Student: The target is L-threonylcarbamoyladenylate synthase from Actinomycetes. Its site mixes acidic, basic and nonpolar groups across strands and loops. How does a binder cover such a surface without burying charges that lack partners?

The target sequence: MSSVVDATDPGSRDVAVTAAVEAVRSGDIVVIPTDTVYGVGCDAFDAAAVGKVLTAKGRGREMPPPVLIPNVATVDGLARDVPAYARALMERFWPGPLTVVLTAQSSLMWDLGETNGTVALRVPDDEVALAVLGAVGPMAVTSANTTGAAPATTAAAAQQQLGDAVAVYVDGGAAAGGPASTIVDCTGVDPIVLRPGPITGEEVDEVAAHVRRQSAQQVSSAWPGMPAQQPAADVAPAGSAAAPGSPGSPASARPPRPGPRIAGRRRR

The starting 77-residue minibinder: MESEEERRRRRAREIVQEIAARYFEEKQDRLKTFEEVKKYLREKIRELSDEGLSEEELDLIFHRLLMALFVEGDFQQ

Modelled complex:
Amino acid sequence: MSSVVDATDPGSRDVAVTAAVEAVRSGDIVVIPTDTVYGVGCDAFDAAAVGKVLTAKGRGREMPPPVLIPNVATVDGLARDVPAYARALMERFWPGPLTVVLTAQSSLMWDLGETNGTVALRVPDDEVALAVLGAVGPMAVTSANTTGAAPATTAAAAQQQLGDAVAVYVDGGAAAGGPASTIVDCTGVDPIVLRPGPITGEEVDEVAAHVRRQSAQQVSSAWPGMPAQQPAADVAPAGSAAAPGSPGSPASARPPRPGPRIAGRRRR
Amino acid sequence: MESEEERRRRRAREIVQEIAARYFEEKQDRLKTFEEVKKYLREKIRELSDEGLSEEELDLIFHRLLMALFVEGDFQQ
């Protein structure tokens, strides 16, 4: 009892999106296009539907699906202790092929499987996917294939693999089929690239380094009365002062050195 | 300034990163079942772990690797 609905034409896209949204709200699983491959997914807050996604793929709970979200603001409802570098990565690369692993909010009423207190999030760069996400909210979505098979790049290929397990297949045309997203573990003080993808480790490191420099600069300029150079309690967050890169340590309850600066009238 | 707990977390993340990198460089085209991958991960965790990590931390490393390797994907090339 599955259907394929056409989203390749603007005239039918709204109907196709509505069909997917209705299926998701009914506790069913759906296939939607994304900017990489077709995904099979469900309401992230519907544990029974998450079980249907895992069963359709032939996976157990030790491999929880990632969660797609409609916009970056959604992150704050799902994750906590989000590092500044992770926010910079999201701002730079979302919508797009970046997945960030973050510490999940502790009180979420969902069950994605054995997540160990984390969640993998992405804002996909696909208009159809974003329309469904905007109506439903967060969705648990993984590649639309049975385990061991190639991910589907068309709705027909997804249907051939997943059959009647899926209520609605949204046909957005052929997906590009490029590399899966870059996965960055953002649960610690520095980013770690867990899976290579379209965003390089150098790009990730560059964003993190820039954020670290901005944080050190803001702390330095917010320290009134510091001697001019002082940049003394050094602004280097990395080594001695920057711990796992930390700025702002009260390691010297006072700041480092003598002179005015720079003074000037900075904004805060 | 790094506390003992922070040091253990940093070591655990280093182990995750090292195993994930080796998997994508050497094994992703060779290991074709979840059981093969799980066995490989357990072996590598055992080889790289040191005396500072608890069984809970070792389980966390294992599950983080499974999540990282199979988020949005499978055994495809």

Tutor: We can compare each variant with the parent sequence, meaning the best design so far. Every structure and binding outcome here is a computer prediction, not a measurement.

Student: Should the variant with F24W and E72G bind worse than the parent sequence?

Tutor: Yes, it is predicted to bind worse, and is dropped. In helix 1, W24 adds a hydrogen bond to the backbone of target L194. But the binder's loop residue E72 forms salt bridges with target R122 and R195 and hydrogen bonds with T36 and S181. Glycine forfeits these, probably outweighing any gain.

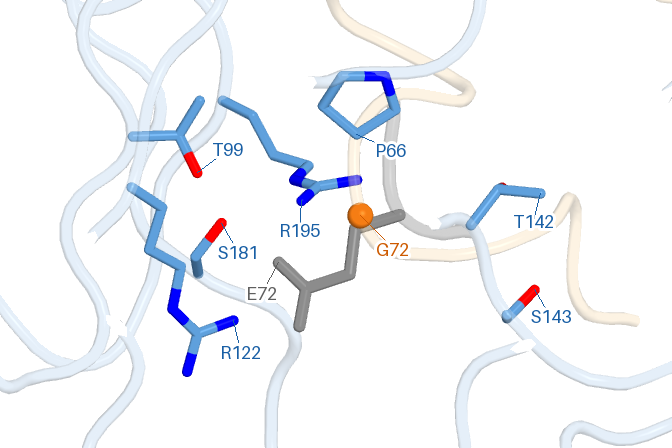
E72G, with the old side chain gray, the new residue orange, and target residues including R122, S181 and R195 blue. Only one of the repeated predictions is pictured each time, with dashes for its possible hydrogen bonds; the text follows the consensus of the predictions, so the two can differ.

Student: True or false: Q17R with F24W would cost some binding.

Tutor: False; predicted binding improves, and both replacements are kept. Position 17, also in helix 1, rests against target I192 either way. W24 retains phenylalanine's contacts with target R195 and P196, while its ring NH can donate a hydrogen bond to the L194 backbone. Neither replacement is isolated, but E72G now looks the likelier cause of the earlier loss.

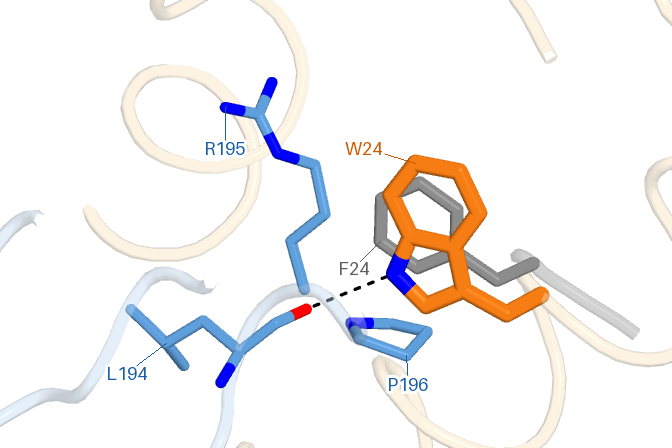
F24W beside target L194, R195 and P196.

Student: What's the binding verdict on Q77M?

Tutor: No real predicted change, so the parent sequence stays. Neither side chain makes a lasting target contact from the binder's last position.

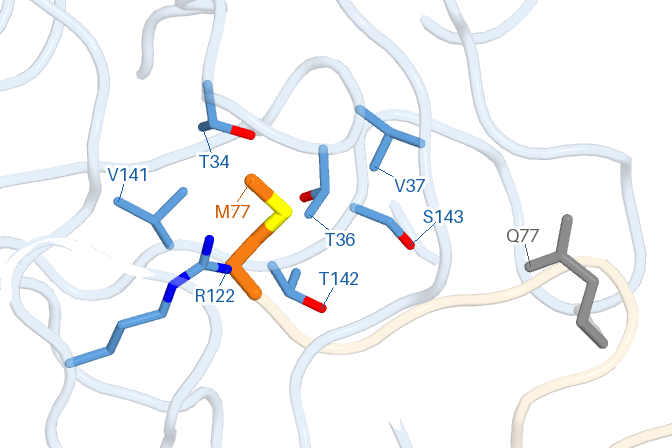
Q77M, with the old binder overlaid on the new pose and target T36, R122 and S143 among the residues drawn.

Student: Would R64H with F70Y compromise the binder's hold?

Tutor: Yes, the predicted hold is far weaker. In helix 3, R64 forms a salt bridge with target D185, hydrogen-bonds to T187 and lies against L194. Histidine, shorter and mostly neutral, only grazes them. Y70 preserves the contacts with target R59 and M63, so suspicion falls on R64H, though binder D74 also loses polar contacts.

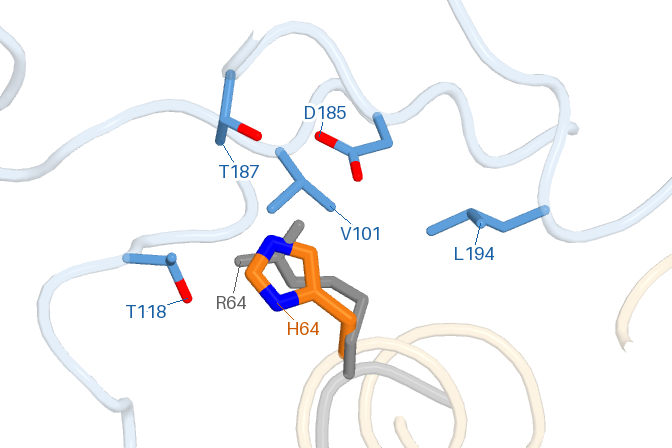
R64H near target D185, T187 and L194.

Student: Should V71W bind worse than the parent sequence?

Tutor: No, it is expected to bind about the same, and valine stays. This loop position already touches target P66 and I183. Tryptophan also reaches P65, V101, A120 and the P64 backbone, but binder M67 and E72 each lose a contact, perhaps cancelling the benefit.

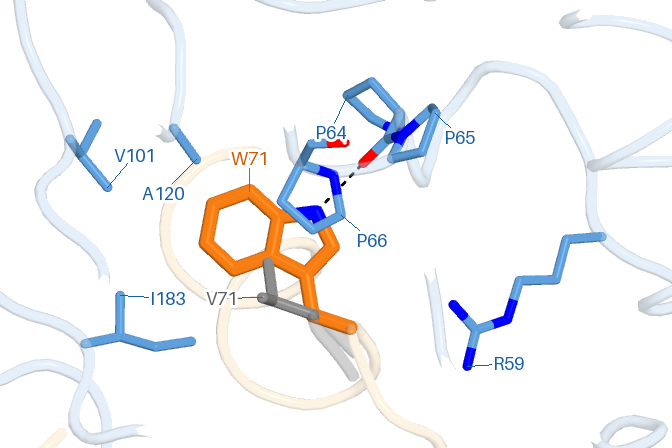
V71W among target P64, P65, P66, V101, A120 and I183.

Student: True or false: L60M would sacrifice some binding.

Tutor: False; it gains predicted binding and joins the parent sequence. From helix 3, leucine scarcely reaches target N116, whereas the longer, flexible methionine settles against it. Binder A68 also gains contact with target I183, suggesting a closer fit along the helix.

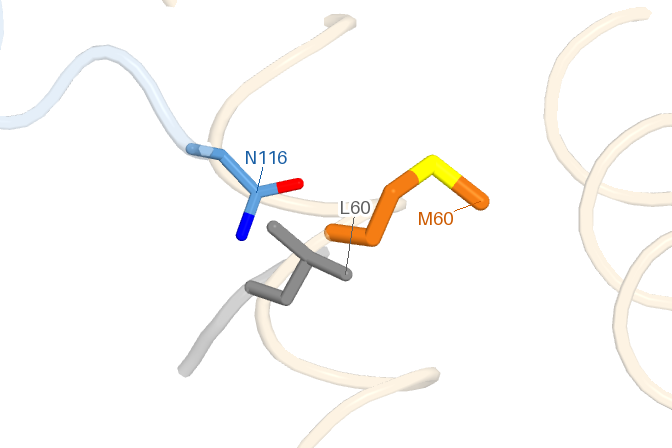
L60M beside target N116.

Student: What's the verdict on R17M, A21T, L66Y and E72M together?

Tutor: Unfavorable: far weaker predicted binding, with a shifted pose. M72 trades glutamate's polar bonds for nonpolar contacts with target P66, A120 and I183, and Y66 in helix 3 loosens contact with target E62 and M63. Position 17 still meets target I192, while 21 has no steady partner. Losing the glutamate plausibly contributes, but its effect isn't isolated.

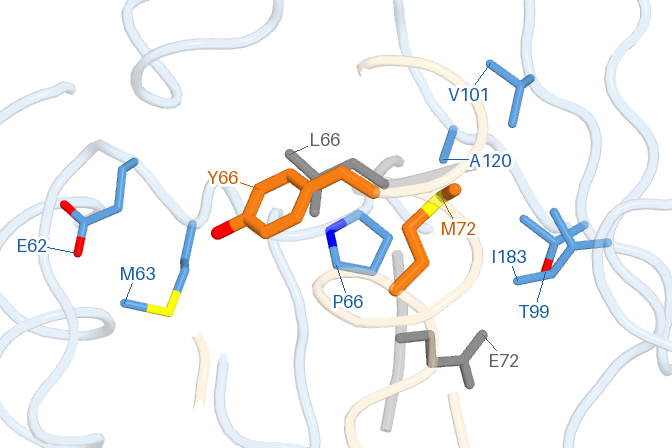
E72M and L66Y, with the old binder overlaid on the new pose, near target E62, M63, P66, A120 and I183.

Student: Would L66I, E72V, D74Y and F75Y loosen the hold?

Tutor: Yes, severely, by prediction. No reliable pose emerges, so the new contacts are unknown. In the parent sequence, E72 pairs with target R122, and D74 with target K57 and R59. Removing both acids may leave the loop poorly matched to that basic patch.

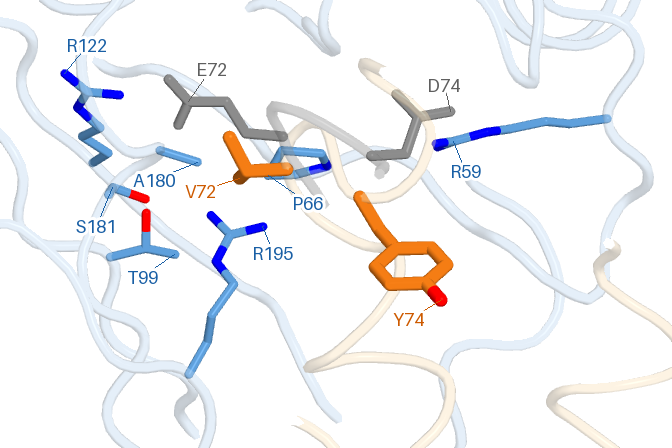
E72V and D74Y, with target residues including R59, R122, S181 and R195.

Student: Should we expect worse binding from V71E?

Tutor: No, predicted binding is about the same, so it isn't kept. Valine touches target P66 and I183 and bonds to T142 through its backbone. Glutamate gives up that packing but still hydrogen-bonds to T142, apparently at little cost.

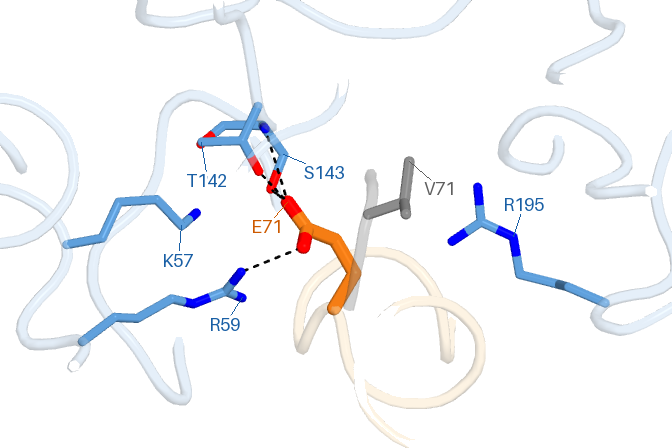
V71E, with the old binder overlaid on the new pose, near target R59, T142 and R195.

Student: True or false: R64N would cost binding.

Tutor: True, computed binding falls. Asparagine loses the salt bridge to target D185, the hydrogen bond to T187 and close packing against L194. This single replacement agrees with the histidine variant: the position appears to need arginine's reach and charge.

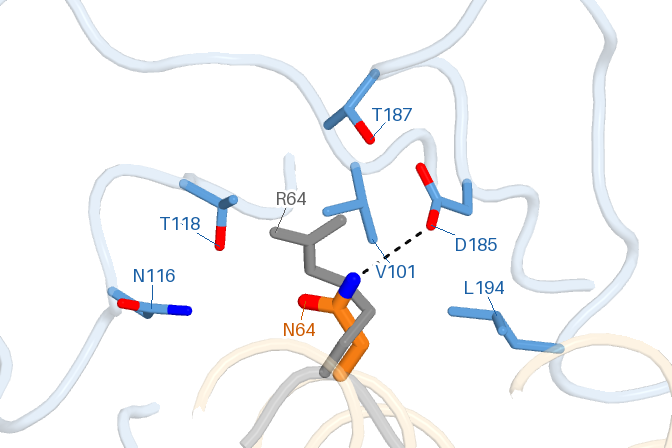
R64N near target D185, T187 and L194.

Student: What's the verdict on R13K with Q76N?

Tutor: Strongly unfavorable for predicted binding, and the pose moves. In helix 1, R13 pairs with target D185, hydrogen-bonds to T187 and the D190 backbone, and touches G188 and I192. Lysine keeps only I192, suggesting that charge alone cannot replace arginine's branched set of hydrogen-bond donors. N76 also slackens the binder tail's contact with target P151 and may share the blame.

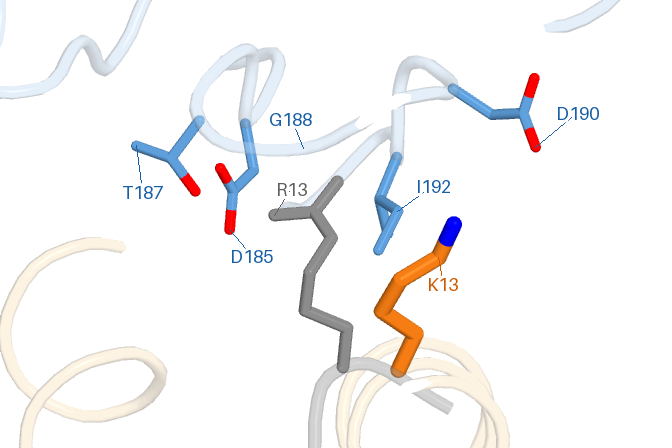
R13K beside target D185, T187, G188, D190 and I192.

Student: Would R13A, A21I, M67K and L69I compromise the hold?

Tutor: Yes, the modelled hold is far weaker, and the pose shifts. Alanine abandons R13's polar network. In helix 3, K67 exchanges packing against target V101 for hydrogen bonds to T118 and the T115 backbone. Neither new isoleucine steadily touches the target. Losing the arginine and bringing charge near a nonpolar patch could both hurt.

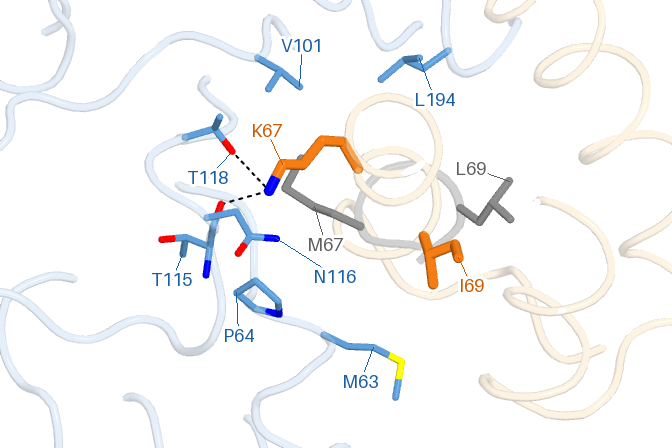
M67K and L69I, with target residues including V101, T115, T118 and L194.

Student: Should the variant with A21E, R22E, M67F and F70L bind worse?

Tutor: No, it is predicted to bind better and becomes the parent sequence. The pose shifts, and where methionine meets target V101, F67 meets P66, A120 and I183, a nonpolar patch suited to a ring. L70 preserves the contacts with target R59 and M63, and binder positions 21 and 22 still lack steady partners. F67 is an attractive explanation, but the gain belongs to all four together.

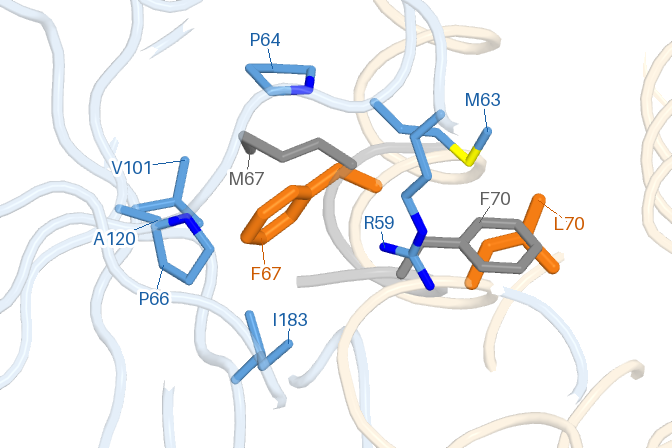
M67F and F70L near target R59, M63, P66, A120 and I183.

Student: True or false: V71E would cost binding in this new parent sequence.

Tutor: False; predicted binding is retained without clear gain, so valine stays. Glutamate keeps the contacts with target P66 and R195, adding a salt bridge to R59 and a hydrogen bond to T142. The cost of stripping water from its charge may offset those bonds.

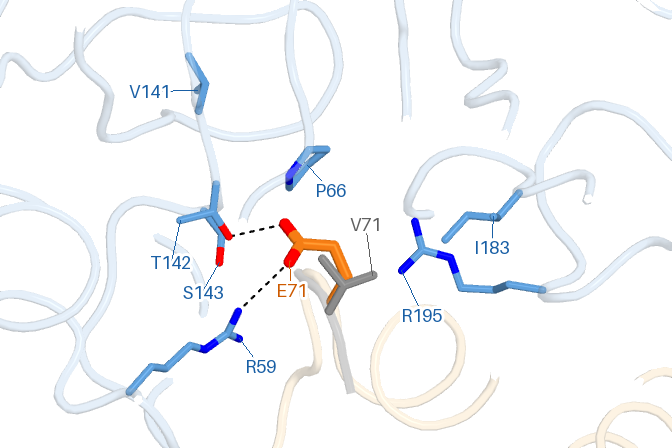
V71E among target R59, P66, T142 and R195.

Student: What's the binding verdict on V16L?

Tutor: Indifferent: no real predicted change, and it isn't kept. Leucine in helix 1 lies against target I192 and L194, which valine only brushes. The contacts don't explain why this brings no benefit.

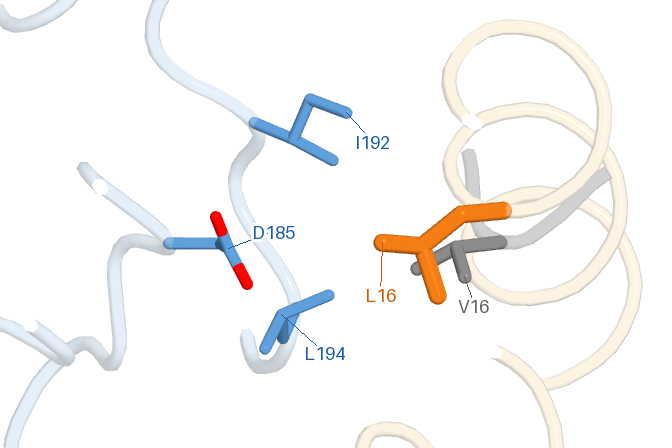
V16L near target D185, I192 and L194.

Student: Would R17F with G73W weaken the hold?

Tutor: Yes, greatly, in the prediction, and the pose changes. F17 still touches target I192 and adds R266. In the binder's loop, G73 skims target S143 and P151, while W73 merely skims R59 and G148. The loop may need glycine's flexibility, but the contacts don't settle which replacement is responsible.

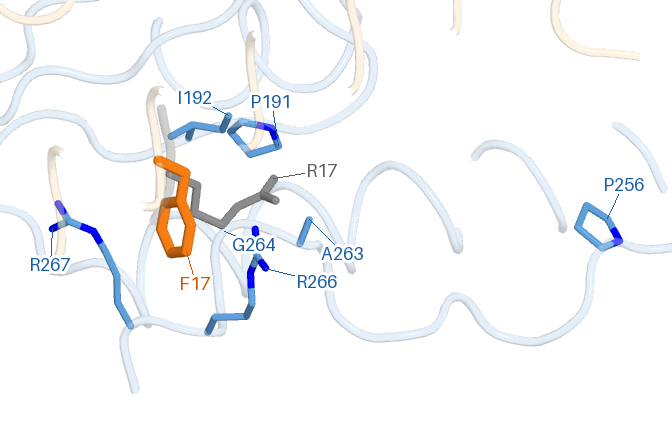
R17F with target residues including I192 and R266.

Student: Which design comes out best overall?

Tutor: The one carrying Q17R, A21E, R22E, F24W, L60M, M67F and F70L. It is predicted to bind far better than the start, with a confidently modelled interface.

Its sequence: MESEEERRRRRAREIVREIAEEYWEEKQDRLKTFEEVKKYLREKIRELSDEGLSEEELDMIFHRLLFALLVEGDFQQ

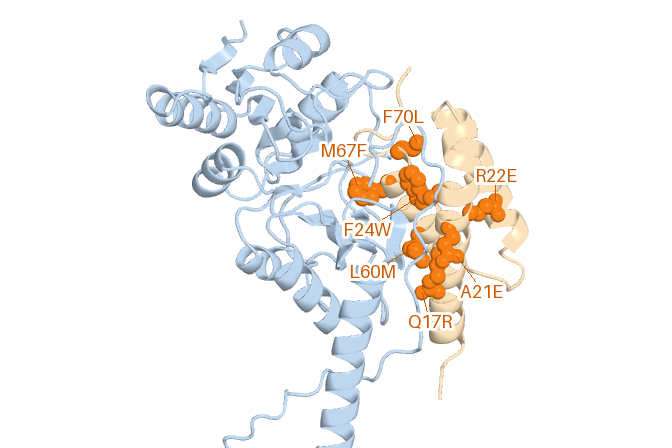
The final complex, with the target pale blue, the binder pale orange, and side chains differing from the start as orange spheres.

Student: So what does this target want from a binder?

Tutor: The predictions favor arginines at binder positions 13 and 64, converging on target D185 and T187, and methionine at 60, reaching target N116. They also favor tryptophan at 24 beside target L194 to P196, and phenylalanine at 67 against target P66, A120 and I183, though both arrive with other replacements.

In the binder's loop, they favor keeping E72, G73 and D74 near the target's basic residues. That evidence comes from combined replacements, and the partners vary: in the final pose, D74 forms a salt bridge with target R195, while E72 bonds to it only through the backbone. Binder positions 16, 71 and 77 tolerate the replacements tried, so extra contacts need not improve predicted binding. The changes to avoid are shortening either anchoring arginine, stripping the loop's acids and, less certainly, putting charge at 67 or bulk at 73.